# Fitting a nanobody to a Marinitoga cupin

The starting design is a nanobody that rests its binding loops against the strands and loops of a cupin from Marinitoga.

Target: MKIIKYDSLEKLSEVNFDARKLLTSKKLEIVLISLESGEVVKKHSTPFDAIFFISKGKGVVELSDEKIDVNENDMIYCDKNIEHGIINNSNDRLNVLVIKLLN

Starting nanobody: EVQLVESGGGVVQPGGSLRLSCAASGFTFSDYSMHWVRQAPGKGPEWVSSIYNTGNPTLYADSVKGRFTISRDNSKNTLYLQMNSLRPEDTALYYCARTWPLFFATEGNLEQIDYSSQGTLVTVSS

Predicted starting complex, target first:
């Protein structure tokens, strides 16, 4: 498949926010997380590196004990095993493109 | 209905080997990270190993590194644990488990598990 249409993707049913898998392969997985005002991705860690790209809106990314204000077009590289979370403390929707590096 | 059904437990002497299997049904297996967890008599749950939905990365508790190998076959909806060089301290009830699509259970972080099997007993004794 060469084109993936966001509106044709199903939301992951096991989470309390809108998250959709855009691409899954052996090398990487791409997820778009779309948070309404006040929604939170709870702080957690993973055994792979990840890139967070803010494709719409603004909010806060948590990295370990730090909270970092992020704006549209900002990118954060999160090393494996570092705790991370996302907070939409704005009045508008926050979209975060998450690229998981699975090598 | 989500189901995880494990098999392959039993009694083995120290130094022996066992292979555990976990058959999954009722959900899209290839979308979930999978884990093995064990609980020794009189103790709390201990994370053993994890495997991401695509087959990598894999992770192991220090106590089993070099002896245990986790693997999965997404075409058969089956998770495996090959246990070699077994020791008496490996005696436990072994469960397979899945985590939420965005999380990955690791040592000490068992709260991310949203479904686990009933367990299969592994006894290592002379």

Numbering is sequential along each chain, not an antibody scheme. Every structure and binding effect here, however believable, is computed rather than measured.

In the binder's first loop, Asp31 forms a salt bridge with target Lys21. In the second, Tyr52 hydrogen-bonds to target Glu29 and Lys100. The third lays Trp100, Leu102, Phe103 and Phe104 against the cupin's loops. Each mutant is made from and compared with the baseline, the best design so far, and only improvements carry forward.

## The nonpolar contacts and their neighbours

What does valine in place of binder Leu102 do? It is predicted to diminish binding. Leucine nestles against target Leu12 and Phe17, whereas the mutant has no reliable placement. The shorter valine may fail to reach this greasy patch.

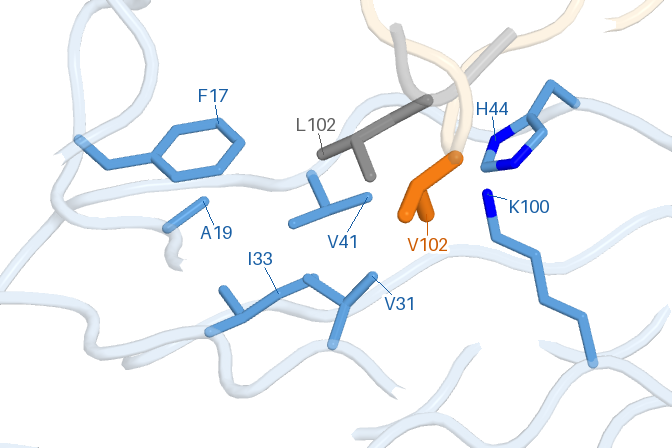
Valine (orange) in place of binder Leu102 (gray), with target residues including Phe17, Val31 and Ile33 in blue. Throughout, dashed lines are the polar contacts of just the one model drawn; the text goes by what most predictions agree on, which may be fewer bonds.

How about tyrosine in place of Leu59 and histidine in place of Pro101? Predicted affinity is lower. Leu59 rests on target Pro47, and Pro101 grazes target Leu12, Glu14 and Lys100. The mutant's position is uncertain, and neither replacement can be singled out.

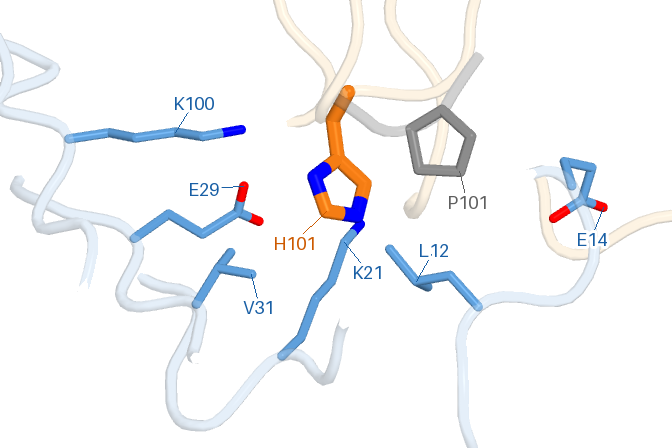
Histidine in place of Pro101, overlaid on the baseline pose near target Leu12, Glu14 and Lys100.

Does threonine in place of Asn56 matter? Predicted affinity is about the same. Asparagine's hydrogen bond to the backbone of target Leu102 gives way to a glancing touch, and binder Trp100 loses its packing. These contacts seem dispensable here.

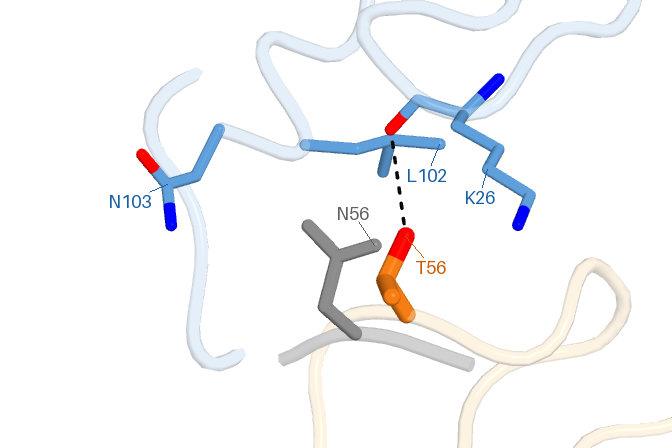
Threonine in place of Asn56, beside target Lys26, Leu102 and Asn103.

What follows from glutamine in place of Pro57? The mutant is predicted to bind worse. Proline lies against target Phe48, while the mutant finds no convincing fit. A flexible, polar side chain probably suits that aromatic surface less well.

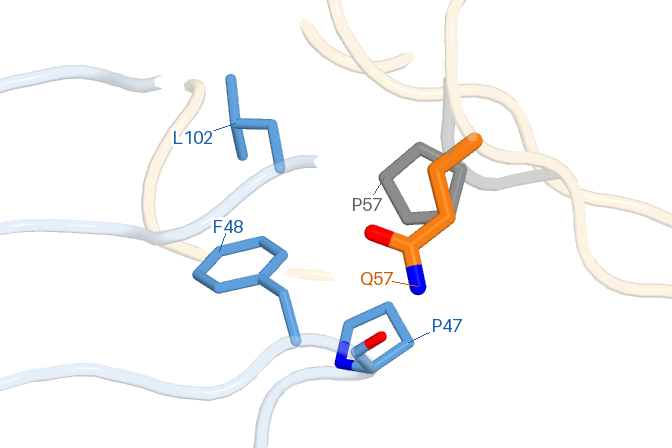
Glutamine in place of Pro57, overlaid on the baseline pose near target Pro47 and Phe48.

And lysine in place of Tyr32, with isoleucine in place of Phe104? This is a poorer predicted binder. Tyr32 hydrogen-bonds to target Glu14, and Phe104 covers target Pro47. The mutant cannot be placed with confidence, so either replacement could be responsible.

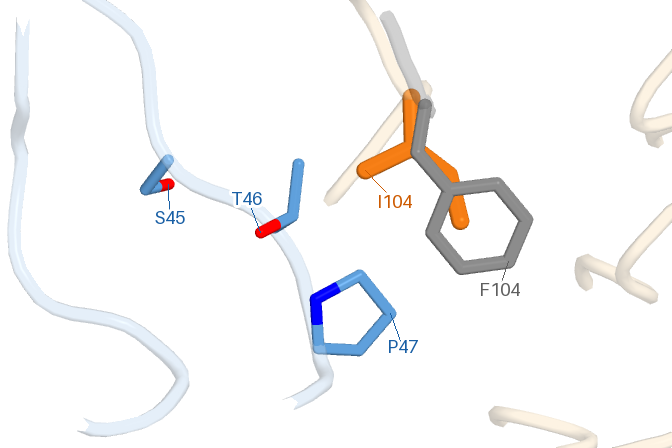
Isoleucine in place of Phe104, overlaid on the baseline pose near target Ser45, Thr46 and Pro47.

## Along the target loop from Lys42 to Phe48

What comes of asparagine in place of Trp100 and phenylalanine in place of Gln112? The pair is predicted to boost binding and joins the baseline. Tryptophan leans on target Glu14 and Val15; asparagine stays against Glu14 and hydrogen-bonds to its backbone. Where glutamine has no lasting partner, Phe112 meets target Lys42 and His44. Binder Glu111 also gains a salt bridge to that lysine, though binder Asn56 loses its hydrogen bond. The wider contact plausibly helps, but neither replacement is tested alone.

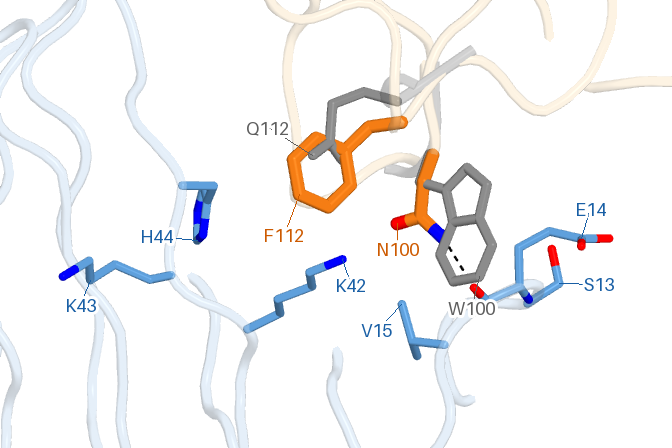
Asparagine in place of Trp100 and phenylalanine in place of Gln112, with target Glu14, Val15, Lys42 and His44.

How does alanine fare in place of Pro57? Predicted affinity is lower. Proline now spans target Pro47 and Phe48, but alanine reaches only Phe48. Despite gains elsewhere, binder Asp31 also loses its salt bridge. Proline's ring may supply both surface and loop stiffness.

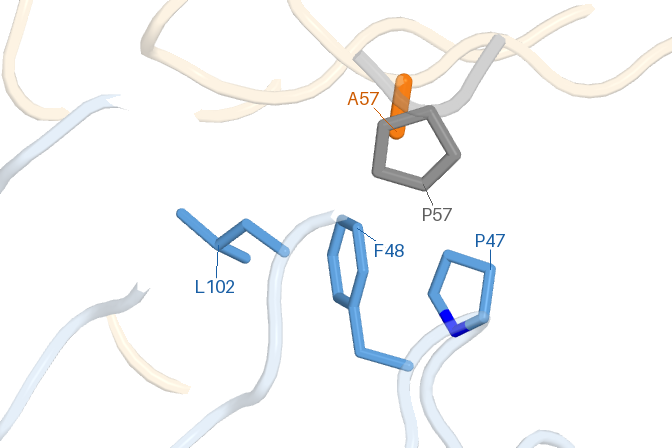
Alanine in place of Pro57, beside target Pro47, Phe48 and Leu102.

What about arginine in place of Phe104 and lysine in place of Glu111? This mutant is predicted to bind far worse. The original residues engage target Pro47 and Lys42 respectively, and no dependable arrangement emerges without them. Positive charge probably suits neither a nonpolar ring nor another lysine.

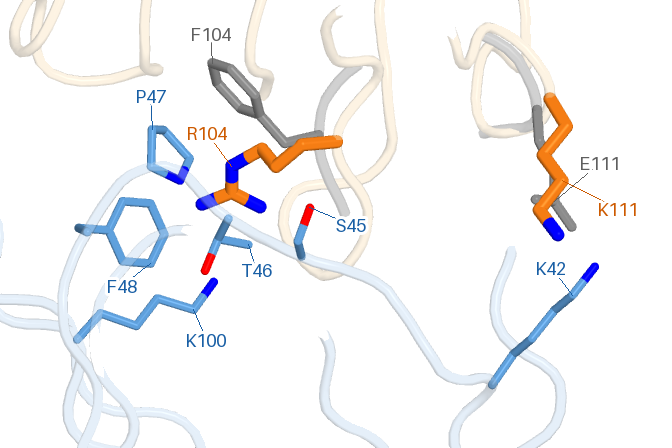
Arginine in place of Phe104 and lysine in place of Glu111, overlaid on the baseline pose near target Lys42 and Pro47.

## Around the rim

Does valine in place of Thr54 make a difference? It gives a better predicted binder, the new baseline. Threonine only skims target Thr24, Ser25 and Leu102. Valine's backbone hydrogen-bonds to target Lys26, and binder Asn56 bonds to the backbones of target Lys26 and Leu102. Since valine's side chain cannot hydrogen-bond, it probably acts by repositioning the loop.

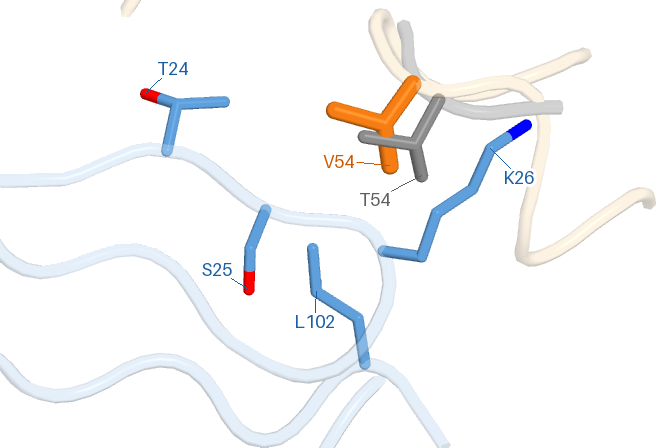
Valine in place of Thr54, near target Thr24, Ser25, Lys26 and Leu102.

And glycine in place of Ala105? It is predicted to diminish binding. Neither residue holds a steady contact with the target, so the contacts offer no explanation. Glycine may loosen the loop.

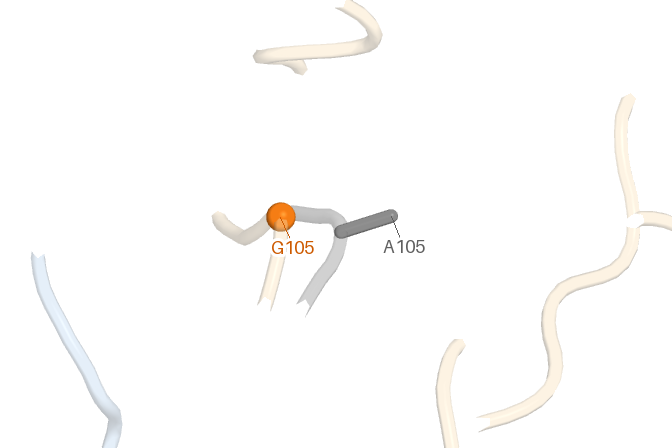
Glycine in place of Ala105, with no target residue close enough to draw.

What happens with leucine in place of Asn53? The mutant is predicted to bind worse. Asparagine hydrogen-bonds to target Glu29, which leucine merely brushes, and binder Asn56 lets go of target Lys26. Binder Tyr32 gains contact with target Glu14, apparently too little compensation for the lost polar pairings.

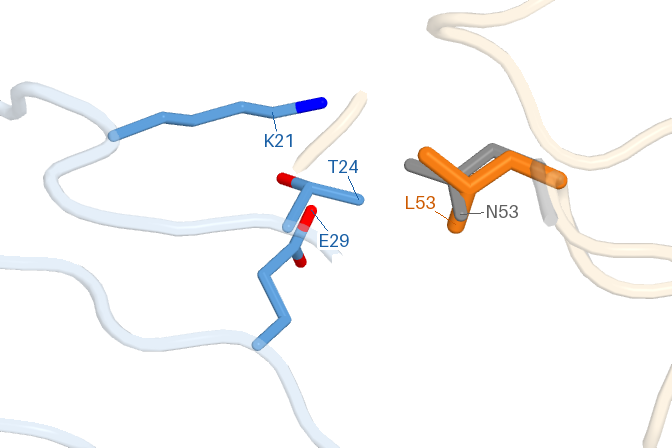
Leucine in place of Asn53, near target Lys21, Thr24 and Glu29.

How do leucine in place of Phe104 and tyrosine in place of Phe112 compare? Predicted affinity is far lower. Leucine still sits on target Pro47. Tyrosine keeps target His44 but trades packing against target Lys42 for a hydrogen bond to the neighbouring Lys43 backbone. Such modest shifts do not explain so large a drop.

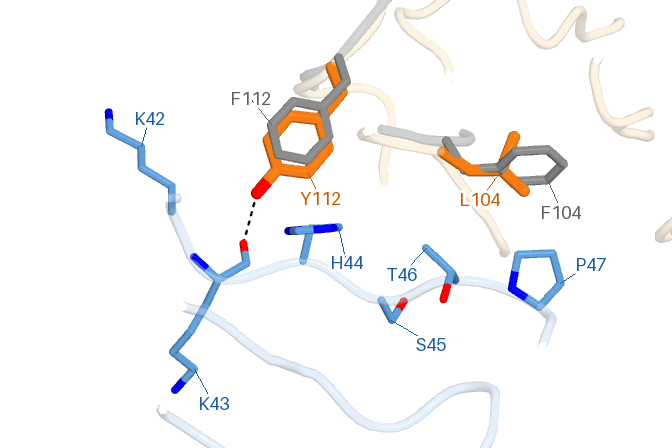
Leucine in place of Phe104 and tyrosine in place of Phe112, along target Lys42 to Pro47.

What does histidine in place of Tyr32 bring? Predicted affinity is higher, and the replacement is kept. In this baseline tyrosine only grazes target Ser13 and Glu14, and histidine likewise hardly reaches Glu14. The benefit may be indirect: binder Arg98 gains a salt bridge to that glutamate, and binder Pro101 settles against target Val15.

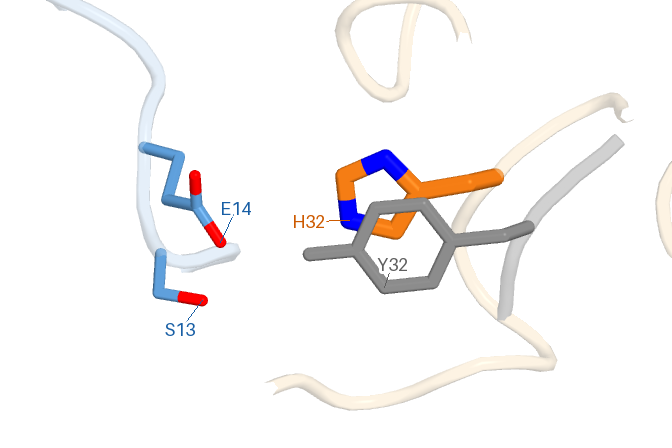
Histidine in place of Tyr32, beside target Ser13 and Glu14.

## The patch around target Phe17

What of methionine in place of Phe27 and phenylalanine in place of binder Leu102? Together they make a poorer predicted binder. Position 27 loses its faint touch on target Glu14. The new ring keeps target Phe17 but leaves Leu12 for Ile33, Val41 and His44. Reaching more residues does not guarantee improvement, and the cost could lie with either replacement.

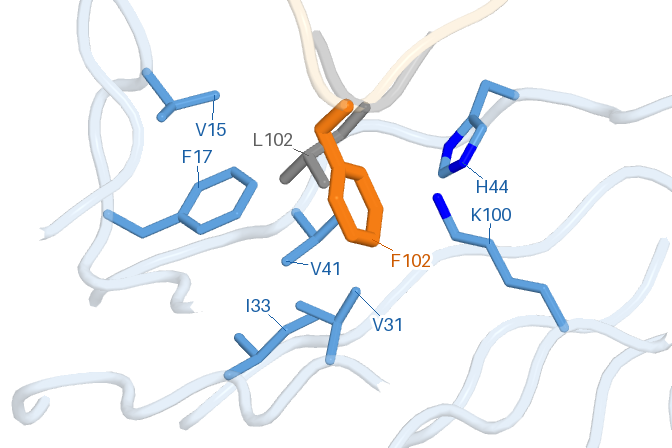
Phenylalanine in place of binder Leu102, among target Phe17, Ile33, Val41 and His44.

And isoleucine in place of Leu59, proline in place of Asn100 and phenylalanine in place of binder Leu102? This mutant is predicted to bind better and becomes the baseline. Isoleucine preserves the contact with target Pro47. Proline brushes target Glu14, where asparagine no longer has a steady hold.

Binder Phe102 now retains target Leu12 and Phe17, adds Val15, Ala19, Val31, Ile33 and Lys100, and hydrogen-bonds through its backbone to target His44. Proline may shape the loop to seat the ring in this largely nonpolar patch, but the credit belongs to the combination.

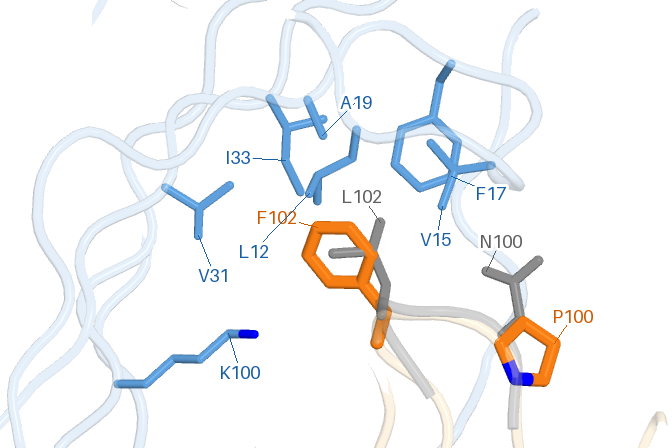
Phenylalanine in place of binder Leu102 and proline in place of Asn100, with target Leu12, Val15, Phe17 and Val31.

## The binder's second loop

How does serine do in place of Val54? It is predicted to diminish binding. Valine now lightly touches target Thr24, Ser25, Lys26 and Leu102. Serine grazes only the last, and binder Asn56 loses its bond to target Lys26. With threonine also behind valine, a nonpolar branched side chain seems to position this loop better.

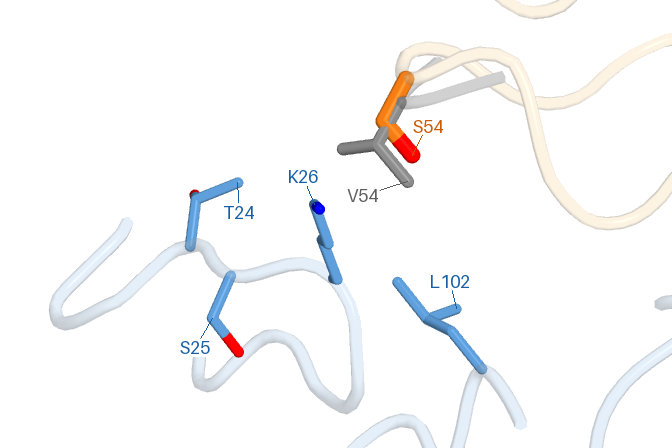
Serine in place of Val54, near target Thr24, Lys26 and Leu102.

What results from tyrosine in place of Asn53 and methionine in place of Pro57? The mutant is a far poorer predicted binder. Asparagine by now only skims target Lys21 and Glu29; tyrosine presses on both and hydrogen-bonds to target Glu29 and Lys100. Methionine adds target Leu102 to proline's partners. However, binder Tyr52 loses its bond to target Glu29, and binder Asn56 releases the target backbone. The added bulk may displace more useful contacts.

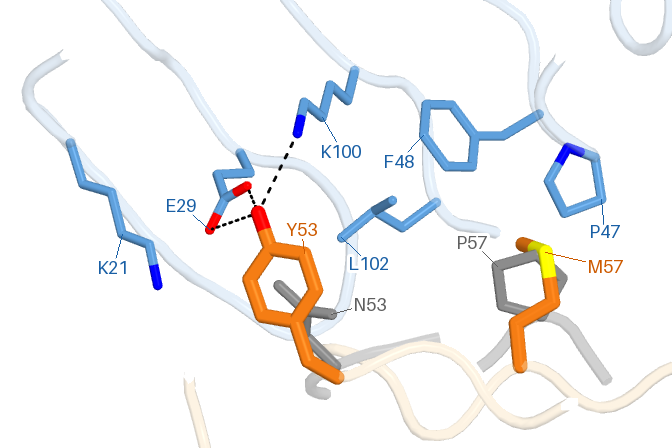
Tyrosine in place of Asn53 and methionine in place of Pro57, with target Lys21, Glu29, Phe48 and Lys100.

What about alanine in place of Pro57 with leucine in place of Phe103? Predicted affinity is much lower. Alanine gives up proline's snug fit against target Pro47 and Phe48. Leucine keeps target His44 but loses Lys42, whose salt bridge to binder Glu111 also disappears. Alanine alone is unfavourable in an earlier baseline, so leucine's share is uncertain.

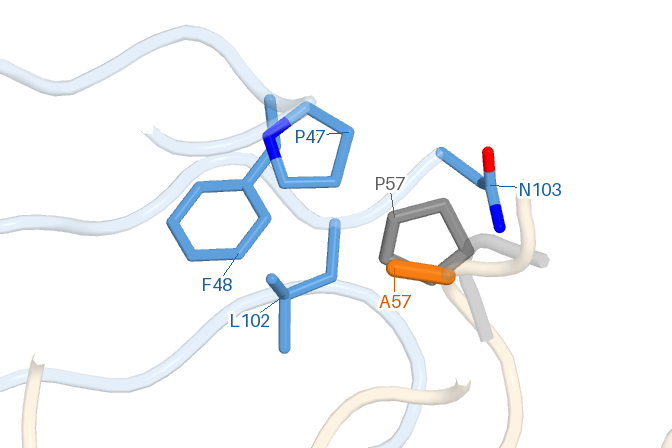
Alanine in place of Pro57, near target Pro47, Phe48, Leu102 and Asn103.

## The whole interface

The best design carries His32, Val54, Ile59, Pro100, Phe102 and Phe112. It is predicted to bind far better than the start, with a confidently modelled interface.

Final nanobody: EVQLVESGGGVVQPGGSLRLSCAASGFTFSDHSMHWVRQAPGKGPEWVSSIYNVGNPTIYADSVKGRFTISRDNSKNTLYLQMNSLRPEDTALYYCARTPPFFFATEGNLEFIDYSSQGTLVTVSS

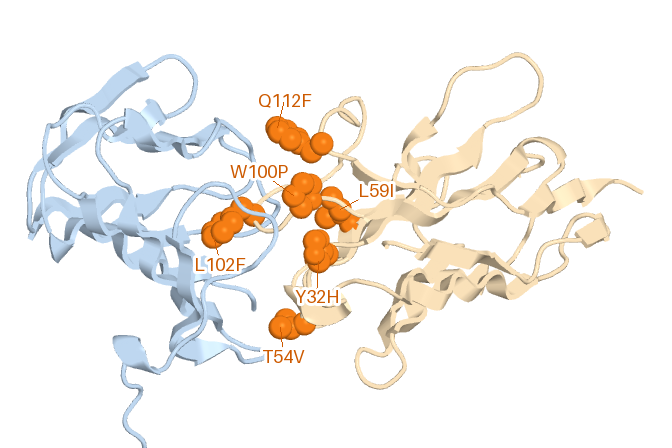
The final complex, with the target pale blue, the binder pale orange and side chains that differ from the start as orange spheres.

The predictions favor rings against this target's nonpolar surfaces. Binder Phe102, when accompanied by Ile59 and Pro100, fills the patch around target Phe17. Binder Pro57 and Phe104 cover target Pro47, while binder Phe103 and Phe112 meet target Lys42 and His44.

Around these they favor matched polar partners: binder Asp31, Arg98 and Glu111 opposite target Lys21, Glu14 and Lys42, and binder Tyr52 bonded to target Glu29 and Lys100. The binder's His32 and Val54 appear to help by positioning other residues.

They argue against shrinking binder position 102, replacing Pro57, or using leucine at 53, serine at 54 or glycine at 105. Paired replacements that remove the binder's contacting phenylalanines, put positive charge near target Lys42 or crowd the second loop are also predicted to diminish binding.